Designing a minibinder for a polar site on an AraC-like protein

A surface rich in asparagine, glutamine, serine, threonine and basic residues poses a chemical problem: water already satisfies these groups, and a binder must compensate for the hydrogen bonds it displaces. The site considered here was such a surface, on an AraC-like DNA-binding protein from Flavobacterium.

Target sequence, possibly a single domain of the protein: MFKQKFDAHMKKSQVPTVAIKTIKKGIPDINEDTVALLLKQLEKFERDKKFLKKDVTLGTLSNAFGCNSKYLSQIIYHYREKNFTKYINDLKVDYIVSLLKTDKMLRNYTNTALAEEAGFSSTQRFTNAFRSNTEMPPTFFIEELKKVPS

The starting minibinder had 66 residues, with two helices joined by a long loop: QLTVDDLSQEEYQRRFRAWAKYNYGDDYEGGPPPVDPDDINLDDYSDSALDRFEAYVDALLAAEAQ

Predicted complex (target, then binder):
């Protein structure tokens, strides 16, 4: 049930957020120097939290990186093992989960306010992404967090 | 005015799955479509596809309230 999933989630918070270099060979049909450059841009995008912007799409991001969207999609699929929508949603959820763990005021936010804080276009997309990431609804996660000694 | 955010999660998912059966074009980012329609996931769709879905449902909800 959700309680077991919450406990498991709190344990895996020790999982490194650093892209442990899964030493994967380059992507066929993409020059190694191009892959290296796009990975560097992707890592910067992640560090700078630019995924919180509501205008982030595969198209806008690939334009910002100066590459075609197929290359960017392939990079994300190969090195993050996710399609673009799942990749962005997980970054947003990981961000808001991190804030919920450290900011007790945020725990009093409605799902609508949390969705806005995490950069989601609708509350329904937020709650779906949150469940997809954590395997529990935001309300349950927050109530369990309130039980954890700070 | 009622919007998608006024729906229960179950009702949102039901409407999404009904819509998705007819809207799996260029904006579908998942692998092969799932055999069970209950396995269709929002994460397999682009934000632009979901914007269109939510606009469609918002319009239906507005008409139903008339």
């Amino acid at each position: 049930m959700f309680k077991q999933k919450f406990d498991a989630h709190m344990k895996k918070s020790q999982v490194p957020t650093v892209a442990i270099k899964t030493i994967k060979k380059g992507i066929p049909d993409i020059n190694e120097d191009t892959v290296a450059l796009l990975l560097k841009q992707l890592e910067k995008f992640e560090r700078d939290k630019k995924f919180l912007k509501k205008d982030v799409t595969l198209g806008t991001l690939s334009n910002a990186f100066g590459c075609n969207s197929k290359y960017l999609s392939q990079i994300i699929y190969h090195y993050r093992e996710k399609n673009f929508t799942k990749y962005i949603n997980d970054l947003k959820v990981d961000y808001i989960v991190s804030l919920l763990k450290t900011d007790k005021m945020l725990r009093n936010y409605t799902n609508t306010a949390l969705a806005e804080e995490a950069g989601f276009s609708s509350t329904q997309r937020f709650t779906n992404a949150f469940r997809s990431n954590t395997e529990m609804p935001p309300t349950f996660f927050i109530e369990e967090l309130k039980k954890v000694p700070s | 005015q009622l919007t998608v955010d006024d729906l229960s999660q179950e009702e949102y998912q039901r409407r999404f799955r009904a819509w998705a059966k007819y809207n799996y074009g260029d904006d579908y980012e998942g692998g092969p479509p799932p055999v069970d329609p209950d396995d269709i996931n929002l994460d397999d769709y682009s934000d632009s596809a979901l914007d269109r879905f939510e606009a469609y449902v918002d319009a239906l909800l507005a008409a139903e309230a008339q």

All structures and binding outcomes below were estimated by computation, and none was measured. Each variant was made from, and compared with, the best design up to that point, called the working design.

1. The first variant put proline in place of Gln9 and arginine in place of Tyr24. Gln9, in the binder's first helix, lay against target Arg131 and hydrogen-bonded to it, while loop residue Tyr24 had no lasting contact. The pair weakened predicted affinity and was dropped. No reliable bound arrangement emerged. Proline cannot reproduce glutamine's hydrogen bonding, which may have mattered, but the effects of the two changes could not be separated.

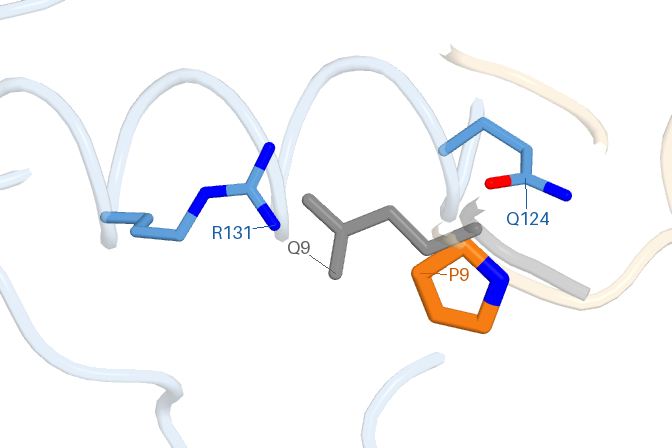
Proline in place of binder Gln9, with the old side chain gray, the new one orange, and target Gln124 and Arg131 blue. These views use one predicted model apiece and draw its polar contacts as dashes; the text counts only contacts that most of the models share.

2. Asparagine went in place of Leu50, in the second helix. The leucine had rested against target Arg125, to which its backbone also hydrogen-bonded. In this variant, predicted recognition of the target was far poorer than in the working design, so leucine stayed. The complex could not be modelled with confidence. Arginine has a hydrocarbon stem beneath its charge, and leucine probably covered it better than a polar amide could.

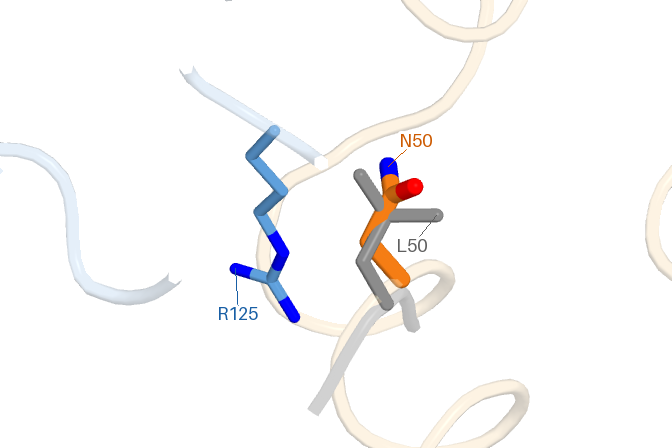
Asparagine in place of binder Leu50, with target Arg125.

3. Three changes came together: histidine in place of Tyr12, aspartate in place of Glu29 and serine in place of Asp43. Tyr12, in the first helix, leaned on target Gln124. In the long loop, Glu29 touched target Asn83 and hydrogen-bonded to Thr85, while Asp43 formed a salt bridge with target Lys86 and hydrogen bonds to target Asn83, Asn89 and Ser132. Following these changes, the complex showed greatly impaired computed binding, and the variant was discarded. Its placement was uncertain. The smaller side chains may have fallen short of their partners, though none could be blamed individually.

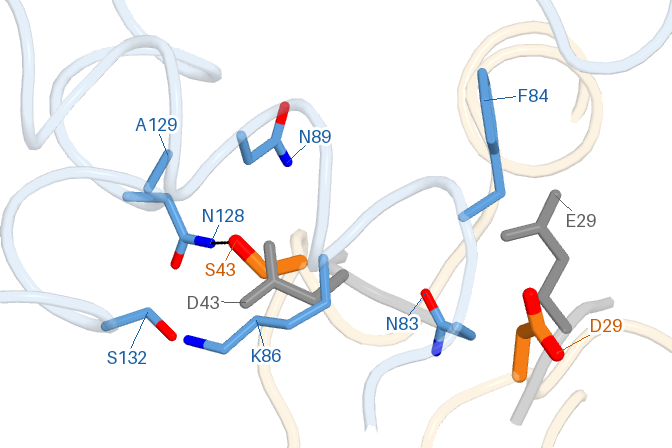
Serine in place of binder Asp43 and aspartate in place of Glu29, with target residues including Asn83, Lys86, Asn89 and Ser132.

4. Alanine went in place of Ser8, a loop residue that grazed target Gln124, and histidine in place of Gln13, which hydrogen-bonded from the first helix to target Asn128. The combination lowered expected affinity and was not kept. There was no dependable geometry to inspect. A rigid ring may have been a poor substitute for glutamine's flexible amide, or losing the serine just before the helix may have unsettled its start.

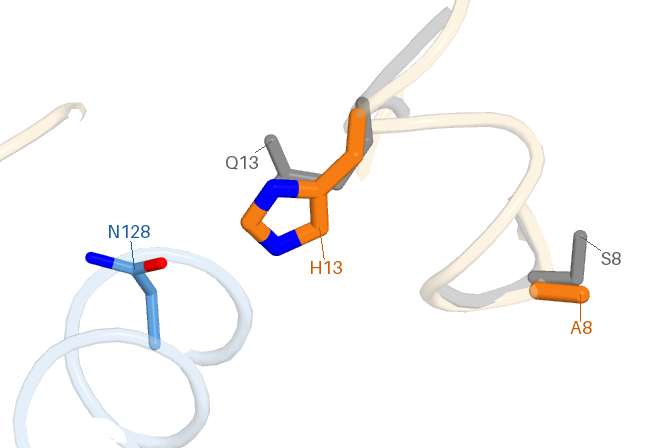
Histidine in place of binder Gln13 and alanine in place of Ser8, with target Asn128.

5. Leucine was tried in place of Asp43, the loop residue paired with target Lys86 and hydrogen-bonded to target Asn89 and Ser132. Modelled recognition was poorer than in the working design, and aspartate remained. The new contacts could not be assigned. Leucine has roughly aspartate's branched shape but neither its charge nor its acceptor oxygens, suggesting that this position needed polar chemistry.

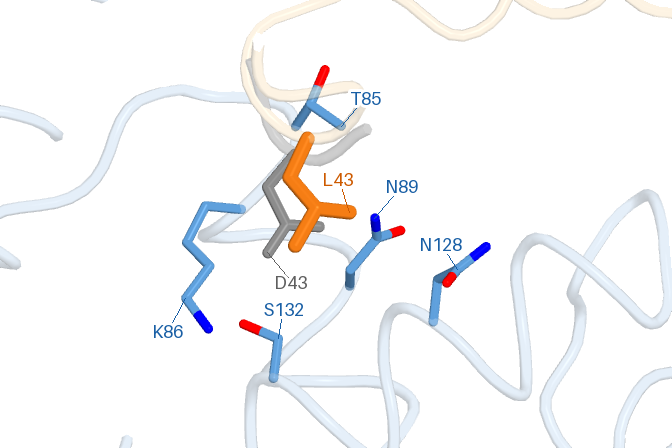
Leucine in place of binder Asp43, with target residues including Lys86, Asn89 and Ser132.

6. Aspartate went in place of Leu42, the neighbouring loop residue, which lay against target Asn128. Following this change, predicted binding was severely impaired, and leucine was retained. The binder found no convincing position. A carboxylate is costly to strip of water, and it probably gained too little in return where leucine had offered a nonpolar surface.

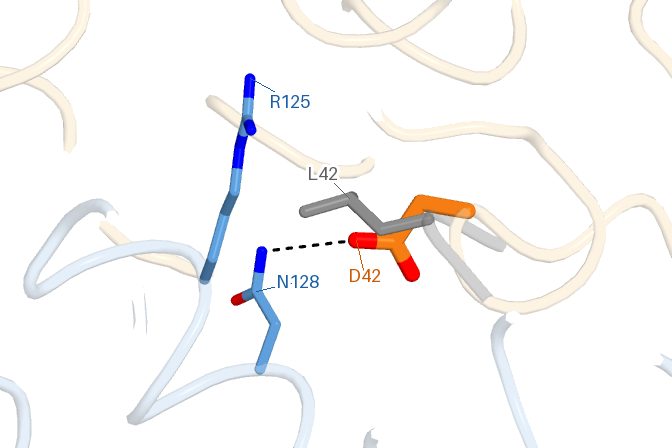
Aspartate in place of binder Leu42, with target Arg125 and Asn128.

7. Phenylalanine in place of Tyr12 removed only the hydroxyl from the ring that rested on target Gln124. The change weakened computed affinity and was rejected. No trustworthy complex was obtained. The hydroxyl appeared to matter, yet it had shown no hydrogen bond to the target, so the contacts did not explain the loss.

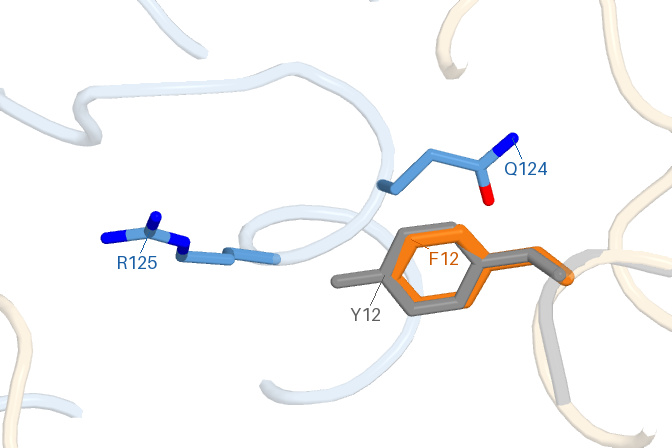
Phenylalanine in place of binder Tyr12, with target Gln124 and Arg125.

8. Serine went in place of Asn41, which brushed target Asn128 from the loop, and glutamine in place of Asp47, which formed a salt bridge from the second helix to target Arg125. In this variant, predicted recognition improved, and it became the working design. Ser41 made no persistent contact. Gln47 hydrogen-bonded to the backbone of target Val56 and, through its own backbone, to Arg125. Binder Asp5 also settled against target Ser122, and binder Glu54 against Arg125. Glutamine's extra reach may have helped while binder Asp51 and Glu54 still balanced the arginine's charge, but neither change was tested alone.

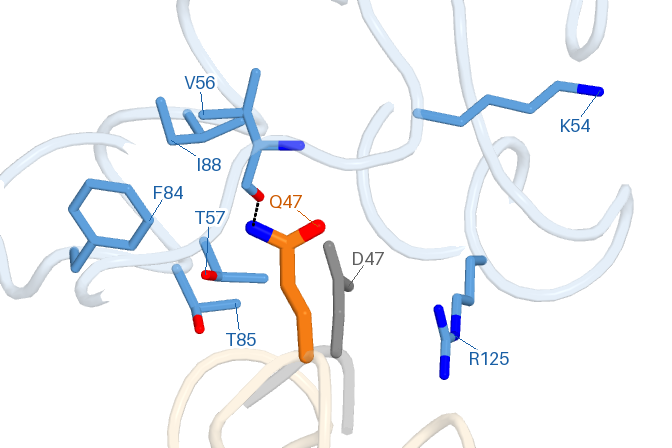
Glutamine in place of binder Asp47, with target residues including Val56, Thr85 and Arg125.

9. Glutamate went in place of Tyr22, a first-helix residue with no sustained target contact. Following this change, the complex showed improved modelled binding, and Glu22 joined the working design. The glutamate did not engage the target either, so direct contacts offered no explanation. Added negative charge might have suited the basic residues of the site, or glutamate might have steadied the helix.

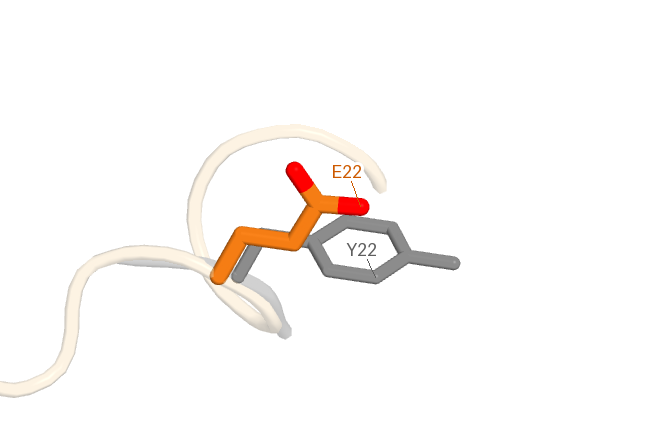
Glutamate in place of binder Tyr22, with no target residue close enough to be drawn.

10. Alanine went in place of Val4, in the binder's opening loop, whose backbone hydrogen-bonded to target Gln124. The change left predicted affinity about as it was, and the working design kept valine. Alanine made the same backbone bond, which probably explained the tolerance. Elsewhere, binder Asp43 regained a hydrogen bond to target Asn89, while binder Glu54 lost its close fit against target Arg125.

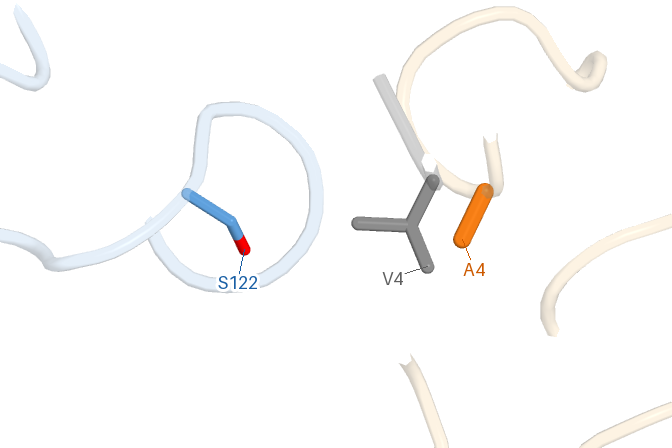
Alanine in place of binder Val4, with target Ser122.

11. Proline in place of Gln9 and arginine in place of Tyr24 returned, now with alanine in place of Val57 in the second helix. Gln9 by then only skimmed target Gln124, Asn128 and Arg131, and the other two had no regular target partner. Computed recognition was far poorer than in the working design, which stood unchanged. Pro9 grazed target Gln124, while Arg24 and Ala57 made no lasting contact. Binder Asp5 lost its hydrogen bonds to target Thr123 and its fit against Ser122. Proline might have shifted the opening loop, although a smaller residue at 57 could also have loosened the fold.

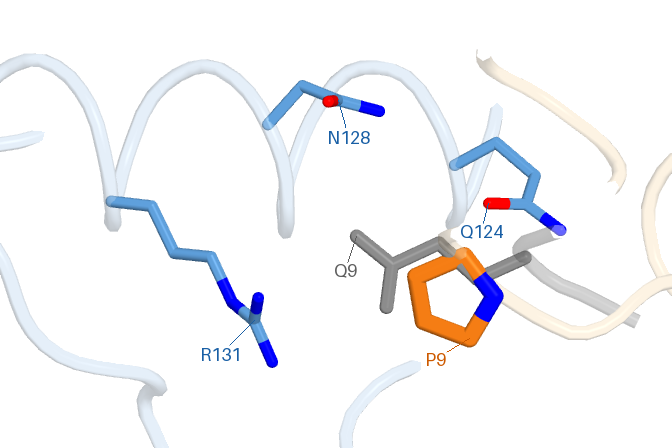
Proline in place of binder Gln9, with target Gln124, Asn128 and Arg131.

12. This variant had threonine in place of Asp5, phenylalanine in place of Glu29 and leucine in place of Gln47. Asp5 had touched target Ser122 and hydrogen-bonded to Thr123 and Gln124; Glu29 had brushed target Asn83 through Thr85; and Gln47 had bonded to target Val56 and Arg125. Following these changes, predicted binding was impaired, and none was kept. Thr5 retained only the Ser122 contact, Phe29 lay against target Asn83, and Leu47 nestled among target Phe84, Thr85 and Ile88, with a backbone bond to Thr85. Binder Gln9 gained contacts with target Gln124 and Thr127, but binder Gln13 lost its bond to target Asn128. The new packing apparently did not repay the lost hydrogen bonds.

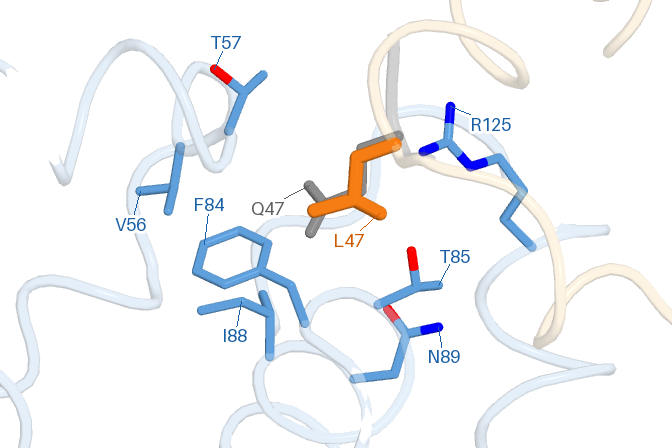
Leucine in place of binder Gln47, with target residues including Phe84, Thr85 and Ile88.

13. Proline went in place of Asp36, a residue of the long loop with no consistent target contact. The change sharply weakened expected affinity and was discarded. No bound arrangement could be trusted. Proline restricts the backbone and lacks an amide hydrogen, so it may have distorted the loop that presented binder Leu42 and Asp43.

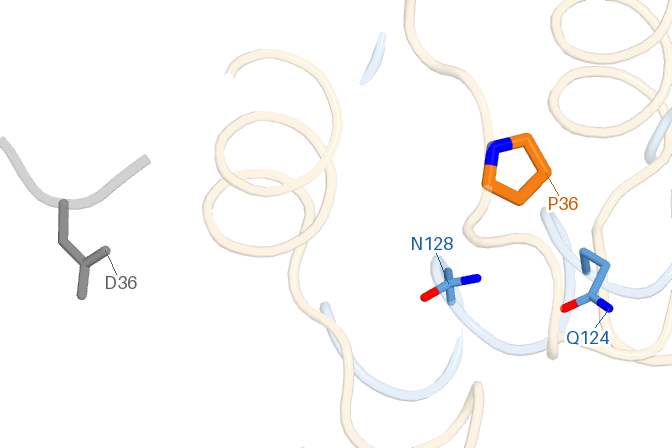
Proline in place of binder Asp36, laid onto the earlier design's pose, with target Gln124 and Asn128.

14. Three loop changes were combined: arginine in place of Tyr24, isoleucine in place of Pro37 and asparagine in place of Asp44. Asp44 had lightly touched target Asn83, and the others had no stable contact. Predicted recognition improved over the working design, and all three were carried forward. None of the new residues held on to the target, but binder Glu29 now lay against Asn83. A subtle reshaping of the loop was a plausible cause, with no single change deserving the credit. Arg24, earlier seen only alongside Pro9, was at least compatible with a gain.

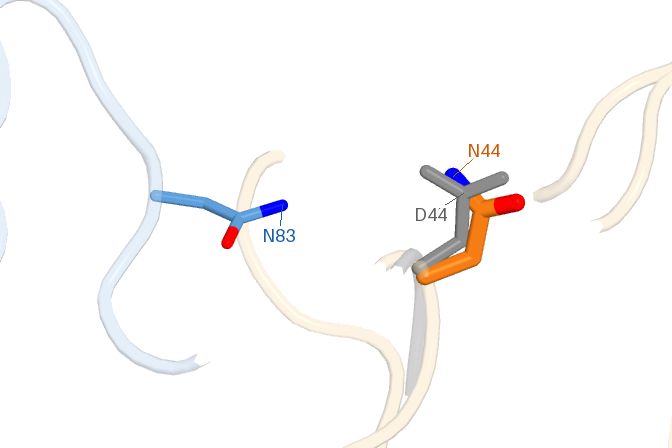
Asparagine in place of binder Asp44, with target Asn83.

15. Proline went in place of both Gln9 and Gly31, with alanine in place of Val57. Gln9 had made glancing contact with target Gln124 and Arg131, while loop residue Gly31 and helical Val57 had no firm target partner. Following these changes, modelled binding was greatly impaired, and the working design was retained. The variant could not be placed reliably. Glycine allows backbone angles that proline forbids, so strain was possible, but any of the changes could have contributed.

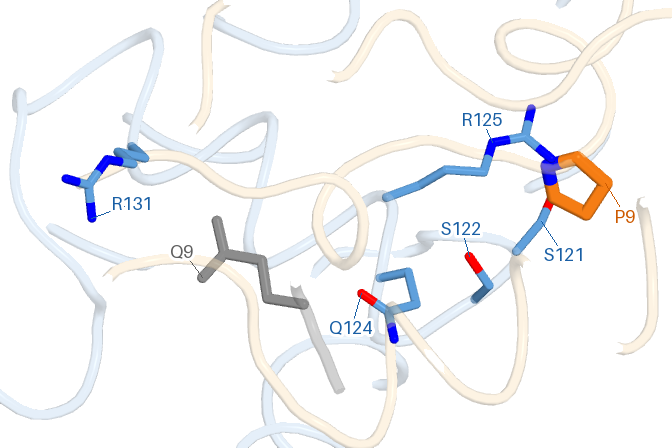
Proline in place of binder Gln9, laid onto the earlier design's pose, with target residues including Gln124 and Arg131.

16. Arginine went in place of Tyr12, which rested on target Gln124, and asparagine in place of Asp43, which hydrogen-bonded to target Ser132 and, through its backbone, to Asn83. Predicted recognition was far poorer than in the working design, and the variant was set aside. Its contacts remained unresolved. Losing either the ring or the negative charge may have been responsible, consistent with the earlier losses at both positions.

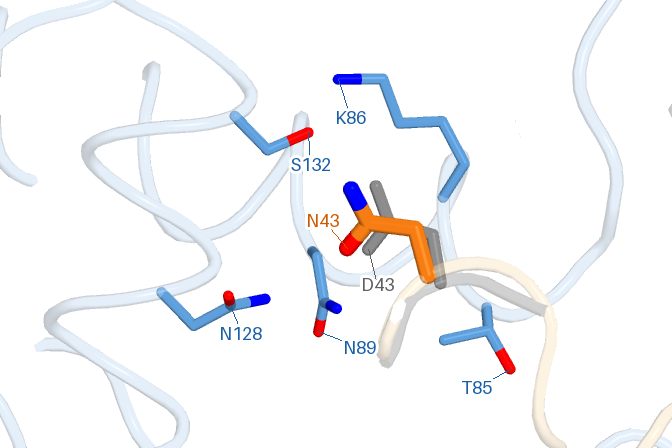
Asparagine in place of binder Asp43, laid onto the earlier design's pose, with target residues including Lys86, Asn89 and Ser132.

The best design overall was variant 14, which carried Glu22, Arg24, Ile37, Ser41, Asn44 and Gln47. Its interface was modelled with confidence, and its predicted binding was far better than that of the starting design.

Final sequence: QLTVDDLSQEEYQRRFRAWAKENRGDDYEGGPPPVDIDDISLDNYSQSALDRFEAYVDALLAAEAQ

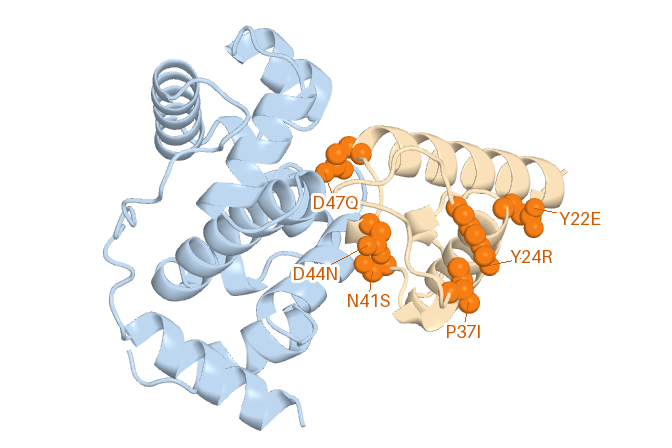
The whole final complex, with the target pale blue, the binder pale orange, and side chains that differ from the start as orange spheres.

The predictions favored a binder that surrounded target Arg125 with acids at 51 and 54, leucine at 50 and a backbone hydrogen bond from position 47, where glutamine was part of a gain. Along target Ser122 to Gln124, they favored a hydrogen-bonding aspartate at binder position 5, tyrosine at 12, and backbone bonds from 4 and 7, with valine and alanine serving about equally at 4. Target Asn128 was met by the amide of binder Gln13 and the nonpolar side chain of Leu42. Binder Glu29, Asp43 and Tyr45 held the stretch from target Asn83 to Thr85, and Asp43 also reached target Ser132.

The predictions disfavored the polar replacements tried for the leucines at 42 and 50, every variant that replaced Tyr12 or Asp43, and every variant that introduced proline, although only Pro36 was tested alone. The computed gains came from changes at the edge of the interface or away from it, with the central side chains left in place.